# Designing a nanobody against a bee FABP-like protein

The target was a FABP-like protein from bees (Anthophila), of a family that typically holds lipids inside a β-barrel capped by helices.

Target sequence: MVQFEGKFQFVSQNNFEEFAKVLGDQNLVNTVLQPRPSFELSKNGDEWTFTSSSGDNTYTKTFKMNVPFEETLPSLPDRKFQTVTSIEGNTFKTETQVNDSLKVTRLYEFSDNELLVHISTNKSDVKATRVYKRV

Starting nanobody (VHH), 119 residues: QVQLVESGGGLVQAGGSLRLSCGASGTTFSFDNMGWYRQASGKQRELVASITSGGSTNYADSVKGRFTISRDNAKNTVYLQMNSLKPEDTAVYYCKAGYYVFELWVQYWGQGTQVTVSS

Co-folded model of the target and the binder:
Amino acid sequence: MVQFEGKFQFVSQNNFEEFAKVLGDQNLVNTVLQPRPSFELSKNGDEWTFTSSSGDNTYTKTFKMNVPFEETLPSLPDRKFQTVTSIEGNTFKTETQVNDSLKVTRLYEFSDNELLVHISTNKSDVKATRVYKRV
Amino acid sequence: QVQLVESGGGLVQAGGSLRLSCGASGTTFSFDNMGWYRQASGKQRELVASITSGGSTNYADSVKGRFTISRDNAKNTVYLQMNSLKPEDTAVYYCKAGYYVFELWVQYWGQGTQVTVSS
């Protein structure tokens, strides 16, 4: 069983500019070259805590597997998206229903030394990837 | 489309107080992080204070006990209460706001407001 908890340092990414374009939010497109985020994951009972930092910015979210939570985008201020994460083997699968026709899927593949992230949508063949190194 | 606008700067005597405000236009939802940075003439821009949407704060050592950051999430507005001002606090103060979505950090900067503290 791989350890899911840990701290992960950004290594590389691919195709996030094209992914941001598929989402149609110009602010996302403009930021792809910004400071690279960290990934931290911890667990307390059945609660998981995700933390990302970039420079002086910090984001923290607590969630439970298979329990929906809401996410939002600045470009769609009146919409609250339902996001659910599940575990399959060494992979977290996070699905966000942005609207009736758009779903974003994030796959987090954990190993001893790294975390591979794959992001896709049902609206396009565009796939983005990111590599983190376990620290 | 999203723009940050600072206000409340000006000239003040040492020992005095100012309150800076920064409002966001072009969106109605809360940012994950908001904060204040400053840049004195000839120096690098430095963090003054930051605040998360949940209210957690971080301050530069040089301003602890004198400055207080706060925010109004409903108005997308961040404030900096600056008390016991010193000439060394003279700088252009910049607002910064950011959010996290789909593995991406998005951030915005304001144009800045001048604060001048006379001795």
């Amino acid at each position: 069983m791989v350890q899911f908890e840990g701290k992960f340092q950004f290594v590389s990414q691919n195709n996030f500019e094209e992914f941001a374009k598929v989402l149609g939010d110009q602010n996302l497109v403009n930021t792809v070259l910004q400071p690279r985020p960290s990934f931290e994951l911890s667990k307390n009972g059945d609660e998981w805590t995700f933390t990302s930092s970039s420079g002086d910015n910090t984001y923290t979210k607590t969630f439970k597997m298979n329990v929906p939570f809401e996410e939002t985008l600045p470009s769609l201020p009146d919409r609250k998206f339902q996001t659910v994460t599940s575990i399959e083997g060494n992979t977290f699968k996070t699905e966000t229903q942005v609207n009736d026709s758009l779903k974003v899927t994030r796959l987090y593949e954990f190993s001893d030394n790294e975390l591979l992230v794959h992001i896709s949508t049902n609206k396009s063949d565009v796939k983005a990837t990111r590599v983190y190194k376990r620290v | 489309q999203v723009q940050l606008v600072e206000s409340g700067g000006g000239l003040v005597q040492a020992g005095g107080s100012l309150r800076l405000s920064c409002g966001a236009s072009g969106t109605t939802f809360s940012f994950d992080n908001m904060g204040w940075y400053r840049q004195a003439s000839g120096k690098q821009r430095e963090l003054v204070a930051s605040i998360t949407s949940g209210g957690s704060t971080n301050y530069a050592d040089s301003v602890k006990g004198r400055f207080t950051i706060s925010r109004d999430n409903a108005k997308n507005t961040v404030y900096l209460q600056m008390n016991s001002l010193k000439p060394e606090d003279t700088a252009v103060y910049y607002c910064k706001a950011g959010y996290y979505v789909f593995e991406l950090w998005v951030q915005y900067w304001g144009q800045g407001t001048q604060v001048t503290v006379s001795s």

The site comprised helical residues such as F16, L23 and T31, strand residues such as Y59, R106 and R130, and loops around D56 and P74. Numbering is sequential along each chain and follows no antibody scheme. All structures and binding effects described here came from computational prediction, not from experiment.

Each mutant was built on and compared with the current lead, initially the starting nanobody. Substitutions always refer to the binder.

## W105F

W105F, in CDR3, was predicted to destabilize the complex severely. The tryptophan had lain against target S54, N57, T58 and Y59, hydrogen bonding to S52 and, through its backbone, to T31. Phenylalanine is smaller and lacks the indole NH, which may explain why the mutant could not be placed reliably.

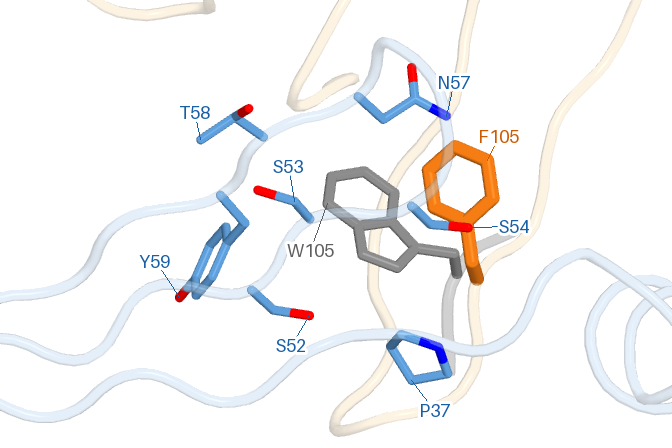
W105F laid onto the earlier design's pose near target S52, N57 and Y59, with the old side chain gray, the new one orange and target residues blue. The close-ups each come from a single predicted structure, whose polar contacts are dashed; the text counts only contacts that most of the models share.

## F29S and W105F

The mutant combining F29S with W105F was expected to be a much weaker binder. In CDR1, F29 had rested on target P74 and P77, a surface serine could hardly cover. The binding mode was uncertain, but W105F alone had done the same, so the serine's effect remained unknown.

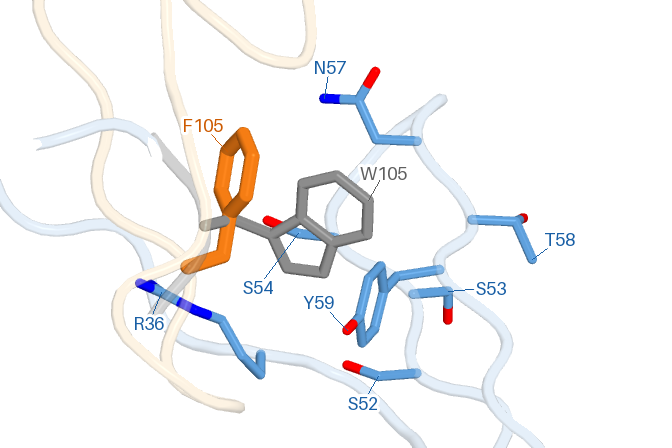
W105F near target S52, S54, N57 and Y59.

## N33L and V101I

A large destabilization was predicted for N33L with V101I. N33, in CDR1, had touched target N57 and T58 and hydrogen bonded to the T58 backbone, while V101, in CDR3, had met target L73. The substitutions removed a polar group and added bulk, respectively, and no dependable pose emerged to separate their effects.

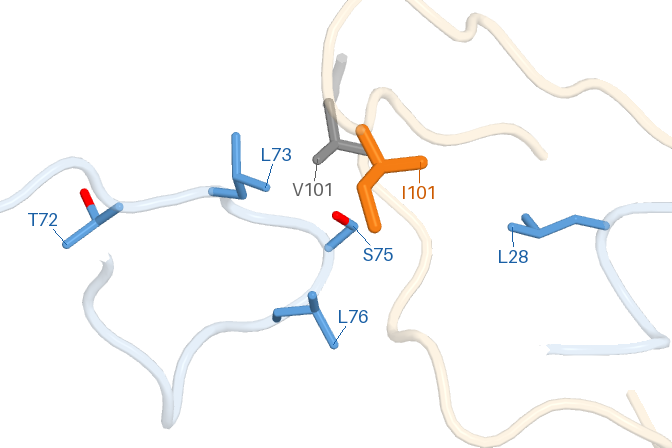
V101I near target T72, L73 and L76.

## N33L

On its own, N33L was also expected to give a far weaker binder, again without a trustworthy pose. Leucine resembles asparagine in size but cannot hydrogen bond to the target's T58 backbone, suggesting that this strand edge needed a polar partner. V101I was therefore not needed to explain the previous loss.

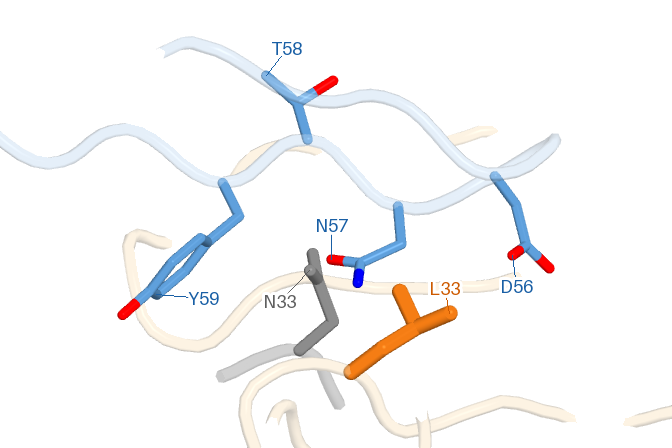
N33L near target D56, N57 and T58.

## L104V and V106I

Together, L104V and V106I in CDR3 were predicted to destabilize the complex greatly. L104 had reached target F16 and L28, and V106 had leaned on target T31. Shortening one side chain and lengthening the other may have spoiled the fit against the helices, though the model offered no reliable arrangement to check.

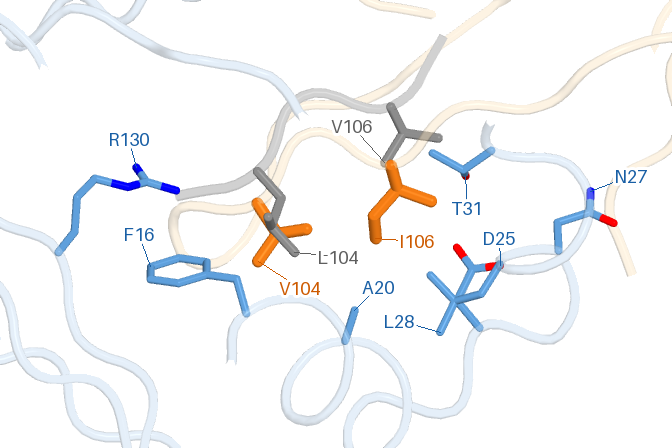
L104V and V106I near target F16, L28 and T31.

## F29Y and F102M

F29Y with F102M was predicted to stabilize the complex, and this mutant became the current lead. Y29 kept target P74 and exchanged P77 for T72. In CDR3, M102 retained the phenylalanine's contacts with target L23, T96, V104 and R106 but left L73. Binder L104 gained target F19, while binder Q107 lost its hydrogen bond to target N57. Flexible methionine may have fitted the pocket more easily, but neither substitution was tested alone.

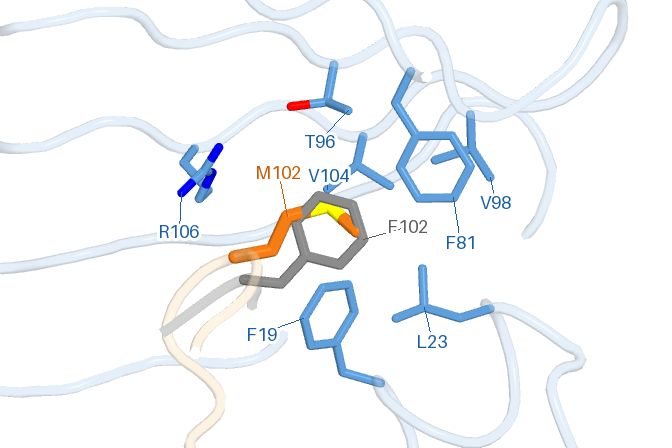
F102M near target L23, T96, V104 and R106.

## Q107N

Q107N, in CDR3, was expected to make a stronger binder and was carried forward. The glutamine had only rested against target Q34, whereas asparagine hydrogen bonded to target N57. Binder K96 also gained a hydrogen bond to N57, and binder S50 met target D56, although W105 lost some contact with target S52. The shorter amide probably suited this polar patch better.

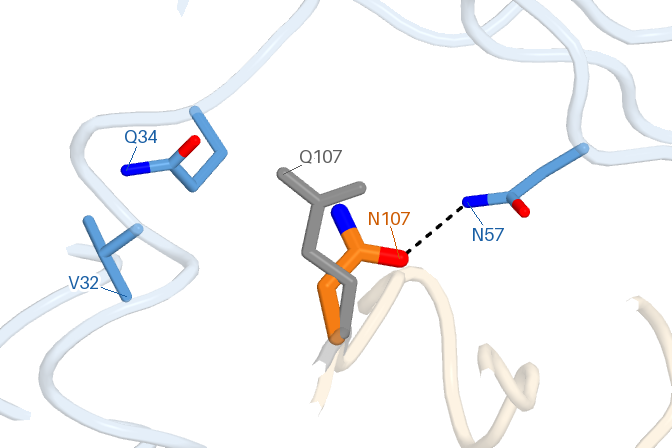
Q107N near target Q34 and N57.

## T52S and Y99I

With T52S and Y99I, the complex was predicted to be far less stable. Binder T52, in CDR2, had only grazed target T58, while Y99, in CDR3, had covered target L73 and P74. Losing that flat ring seemed the likelier cause, but the pairing and an unresolved pose left this open.

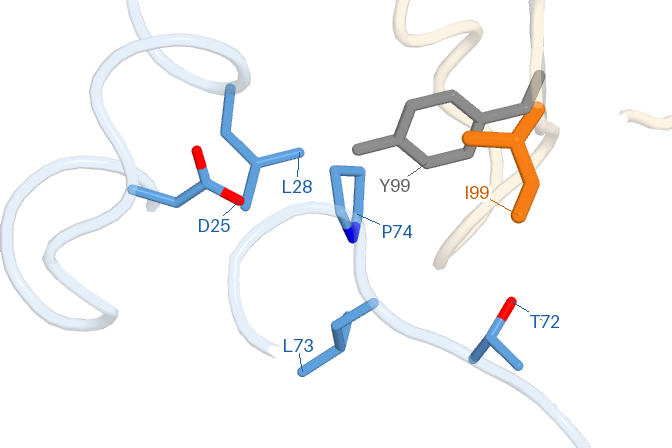
Y99I near target T72, L73 and P74.

## S50D and E103P

S50D with E103P was expected to yield a much weaker binder, and no convincing pose was found. E103, in CDR3, had touched target F16, Y108 and I119, hydrogen bonded to target Y108 and Y132, and engaged R130 through both a salt bridge and a backbone hydrogen bond. Proline has neither the carboxylate nor a backbone NH. In CDR2, S50D put an acid where serine had touched target D56, so either change could have been responsible.

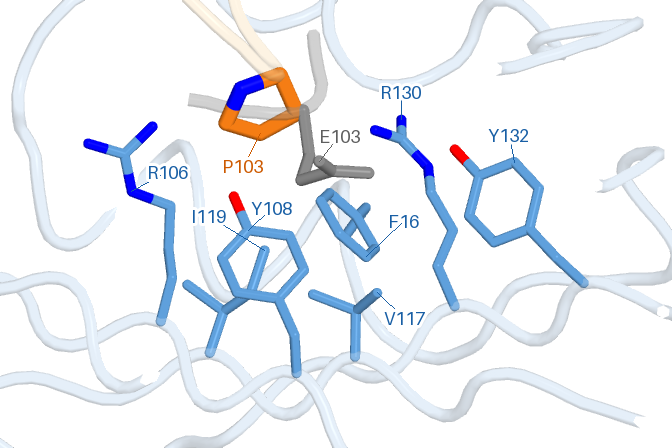
E103P near target Y108, R130 and Y132.

## Y29H and Y99H

Y29H and Y99H were together predicted to stabilize the complex, giving a new current lead. H29 kept target T72 and P74, added P77 and K80, and hydrogen bonded to the backbone of P77 and R79. H99 stayed against target L73 and P74 and bonded to the T72 backbone. Binder V101 gained target F81, and W105 regained its contact with target S52. Histidine plausibly suited this loop by combining a flat ring with nitrogens able to bond to exposed backbone, though the credit belonged to the pair.

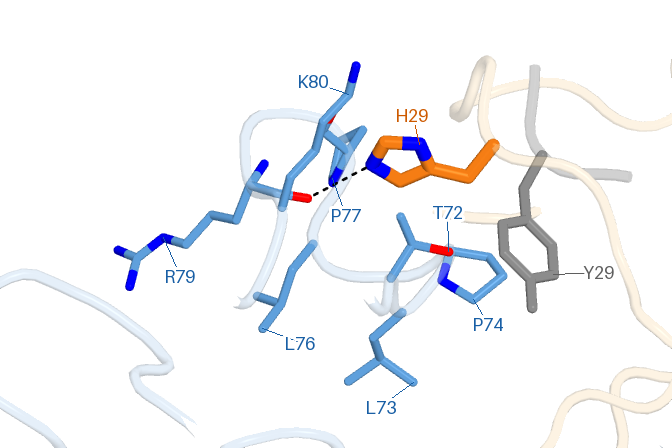
Y29H near target P74, P77, R79 and K80.

## N33R and G98H

The prediction for N33R with G98H was a strongly destabilized complex. N33 had touched target N57 and, in this lead, bonded to the D56 backbone; arginine only skimmed N57 and T58. In CDR3, H98 hydrogen bonded to N57, which glycine had scarcely reached, but framework residues Y37 and L47 lost hold of target D56. The added bulk may have displaced that turn.

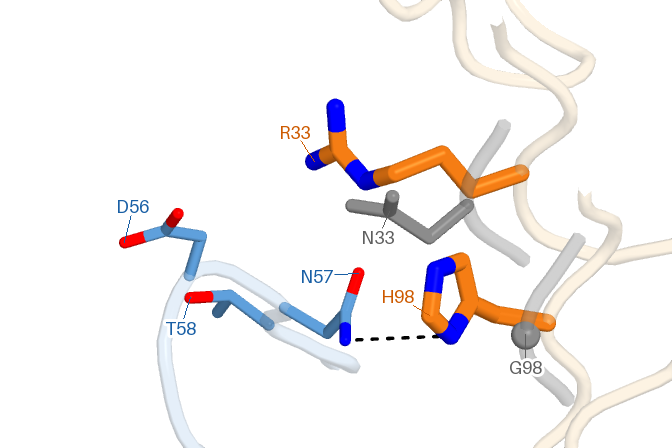
N33R and G98H near target D56, N57 and T58.

## Y108F

Y108F, at the end of CDR3, was predicted to leave stability essentially unchanged and was not kept. The tyrosine had lain against target N27 and P74, and phenylalanine met P74 and S75. The hydroxyl appeared dispensable.

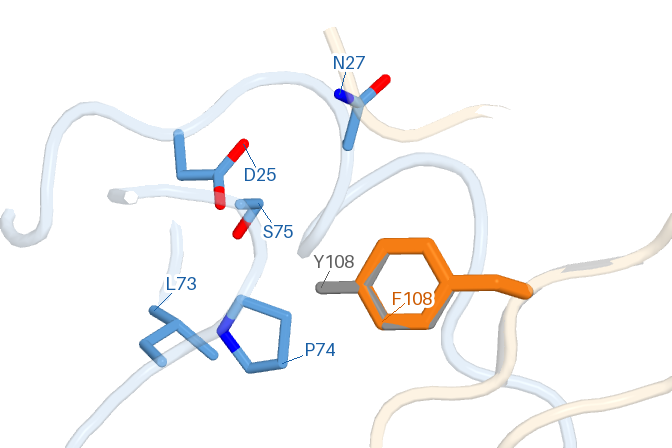
Binder Y108F near target N27, P74 and S75.

## G26E and W105Q

The G26E and W105Q mutant was expected to be a far weaker binder, with no well-defined pose. G26, in CDR1, had only brushed target P74 and P77. Glutamine can donate a hydrogen bond but lacks the broad surface that W105 had spread over target S52, S54 and N57 to Y59. That loss was a plausible cause, consistent with W105F, although G26E may have contributed.

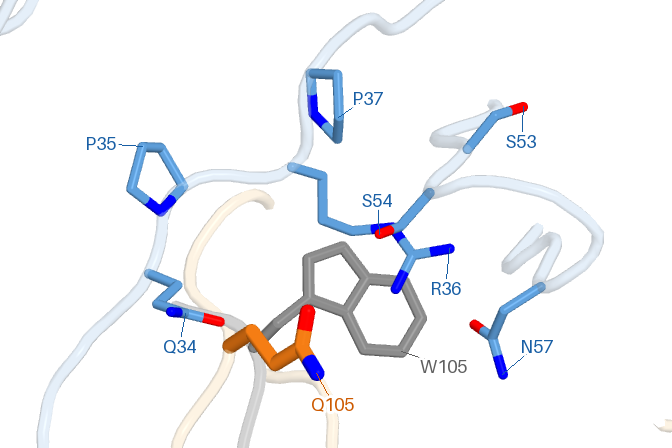
W105Q near target P37, S54 and N57.

## G98Q

G98Q was predicted to destabilize the complex. Unlike glycine, glutamine pressed against target N57 and hydrogen bonded to it, while binder W105 and Y108 gained contacts with target S53 and S75, respectively. However, binder K96 lost its salt bridge to target D56 and its bond to N57, and binder Y37 lost packing against D56. As with G98H, the new side chain seemed to disrupt more than it added.

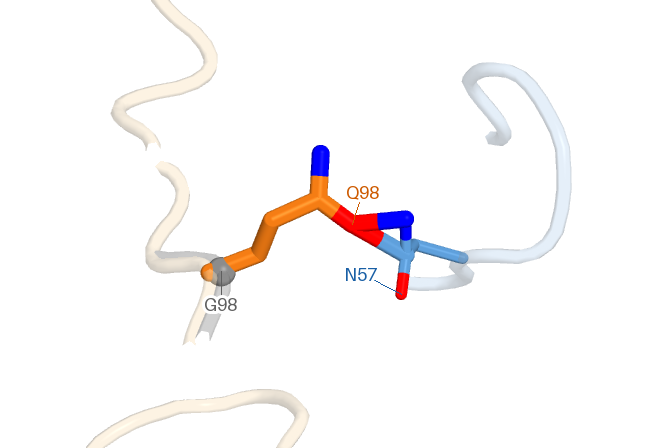
G98Q beside target N57.

## M102F and Y108P

Combining M102F with Y108P was expected to produce a much weaker binder. F102 regained target L73 but lost F81 and V98, and P108 made no lasting target contact. Binder K96 let go of target D56 and N57, and H29 left P74, despite new hydrogen bonds from binder T28 and H99 to that loop. Since the starting design had accommodated F102, proline was the likelier cause, though it was not isolated.

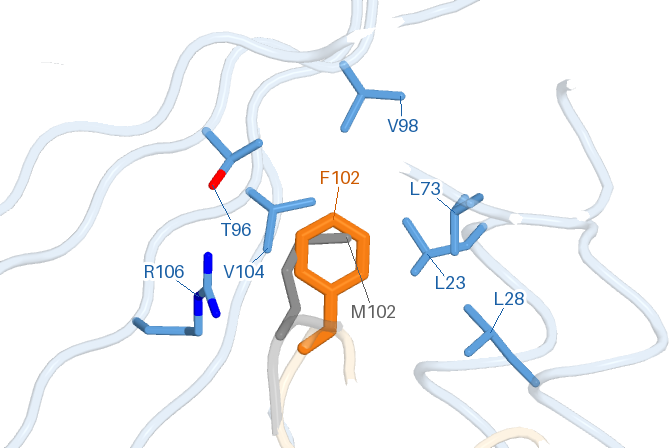
M102F near target L23, L73, T96 and V104.

## Y100R and Y108S

Y100R with Y108S was predicted to destabilize the complex sharply. In CDR3, R100 kept the tyrosine's contacts with target F50, S52 and Y59 but brought positive charge close to target R106 and R130. S108 had no consistent partner, and the K96 salt bridge and the W105 hydrogen bond to target S52 disappeared. Charge repulsion and the missing ring at 108 could each have contributed.

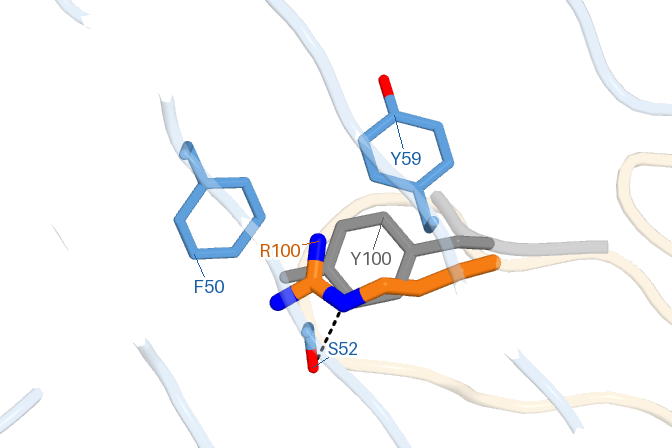
Y100R near target F50, S52 and Y59.

## The final design

The best design carried F29H, Y99H, F102M and Q107N. It had a confidently modelled interface and was expected to be a much stronger binder than the starting nanobody.

Final sequence: QVQLVESGGGLVQAGGSLRLSCGASGTTHSFDNMGWYRQASGKQRELVASITSGGSTNYADSVKGRFTISRDNAKNTVYLQMNSLKPEDTAVYYCKAGHYVMELWVNYWGQGTQVTVSS

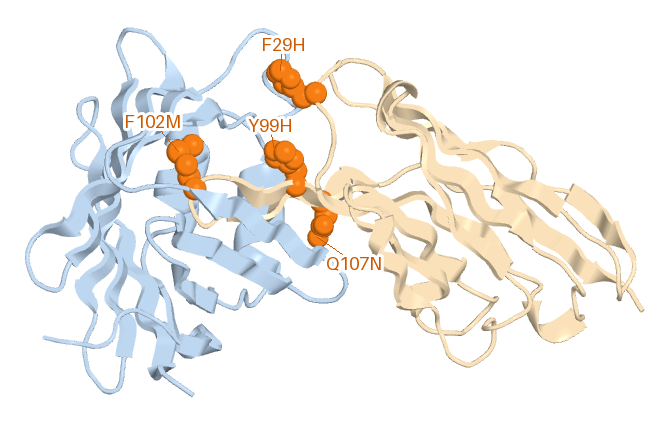
The final complex, with the target pale blue, the binder pale orange and side chains that differ from the start as orange spheres.

## What this target wants

The predictions favored a CDR3 that filled the pocket with matching chemistry: aromatic Y100 against target F50 and Y59, hydrophobic M102 and L104 toward the helices, and acidic E103 beside target R130 and Y132. Support for these came from contacts and paired substitutions. Tryptophan at 105 had direct support, since even phenylalanine could not replace it.

At the target's D56 and N57, the predictions favored compact amides at binder positions 33 and 107, with glycine at 98 leaving room for Y37 and K96. Along the target's P74 loop, they favored histidines at 29 and 99 as a pair, and either tyrosine or phenylalanine at binder position 108.

They disfavored leucine at 33, a smaller ring at 105 and bulk at 98. Less certainly, they argued against arginine at 33 or 100, proline at 103, an acid at 50 and removing the ring at 99 or 108.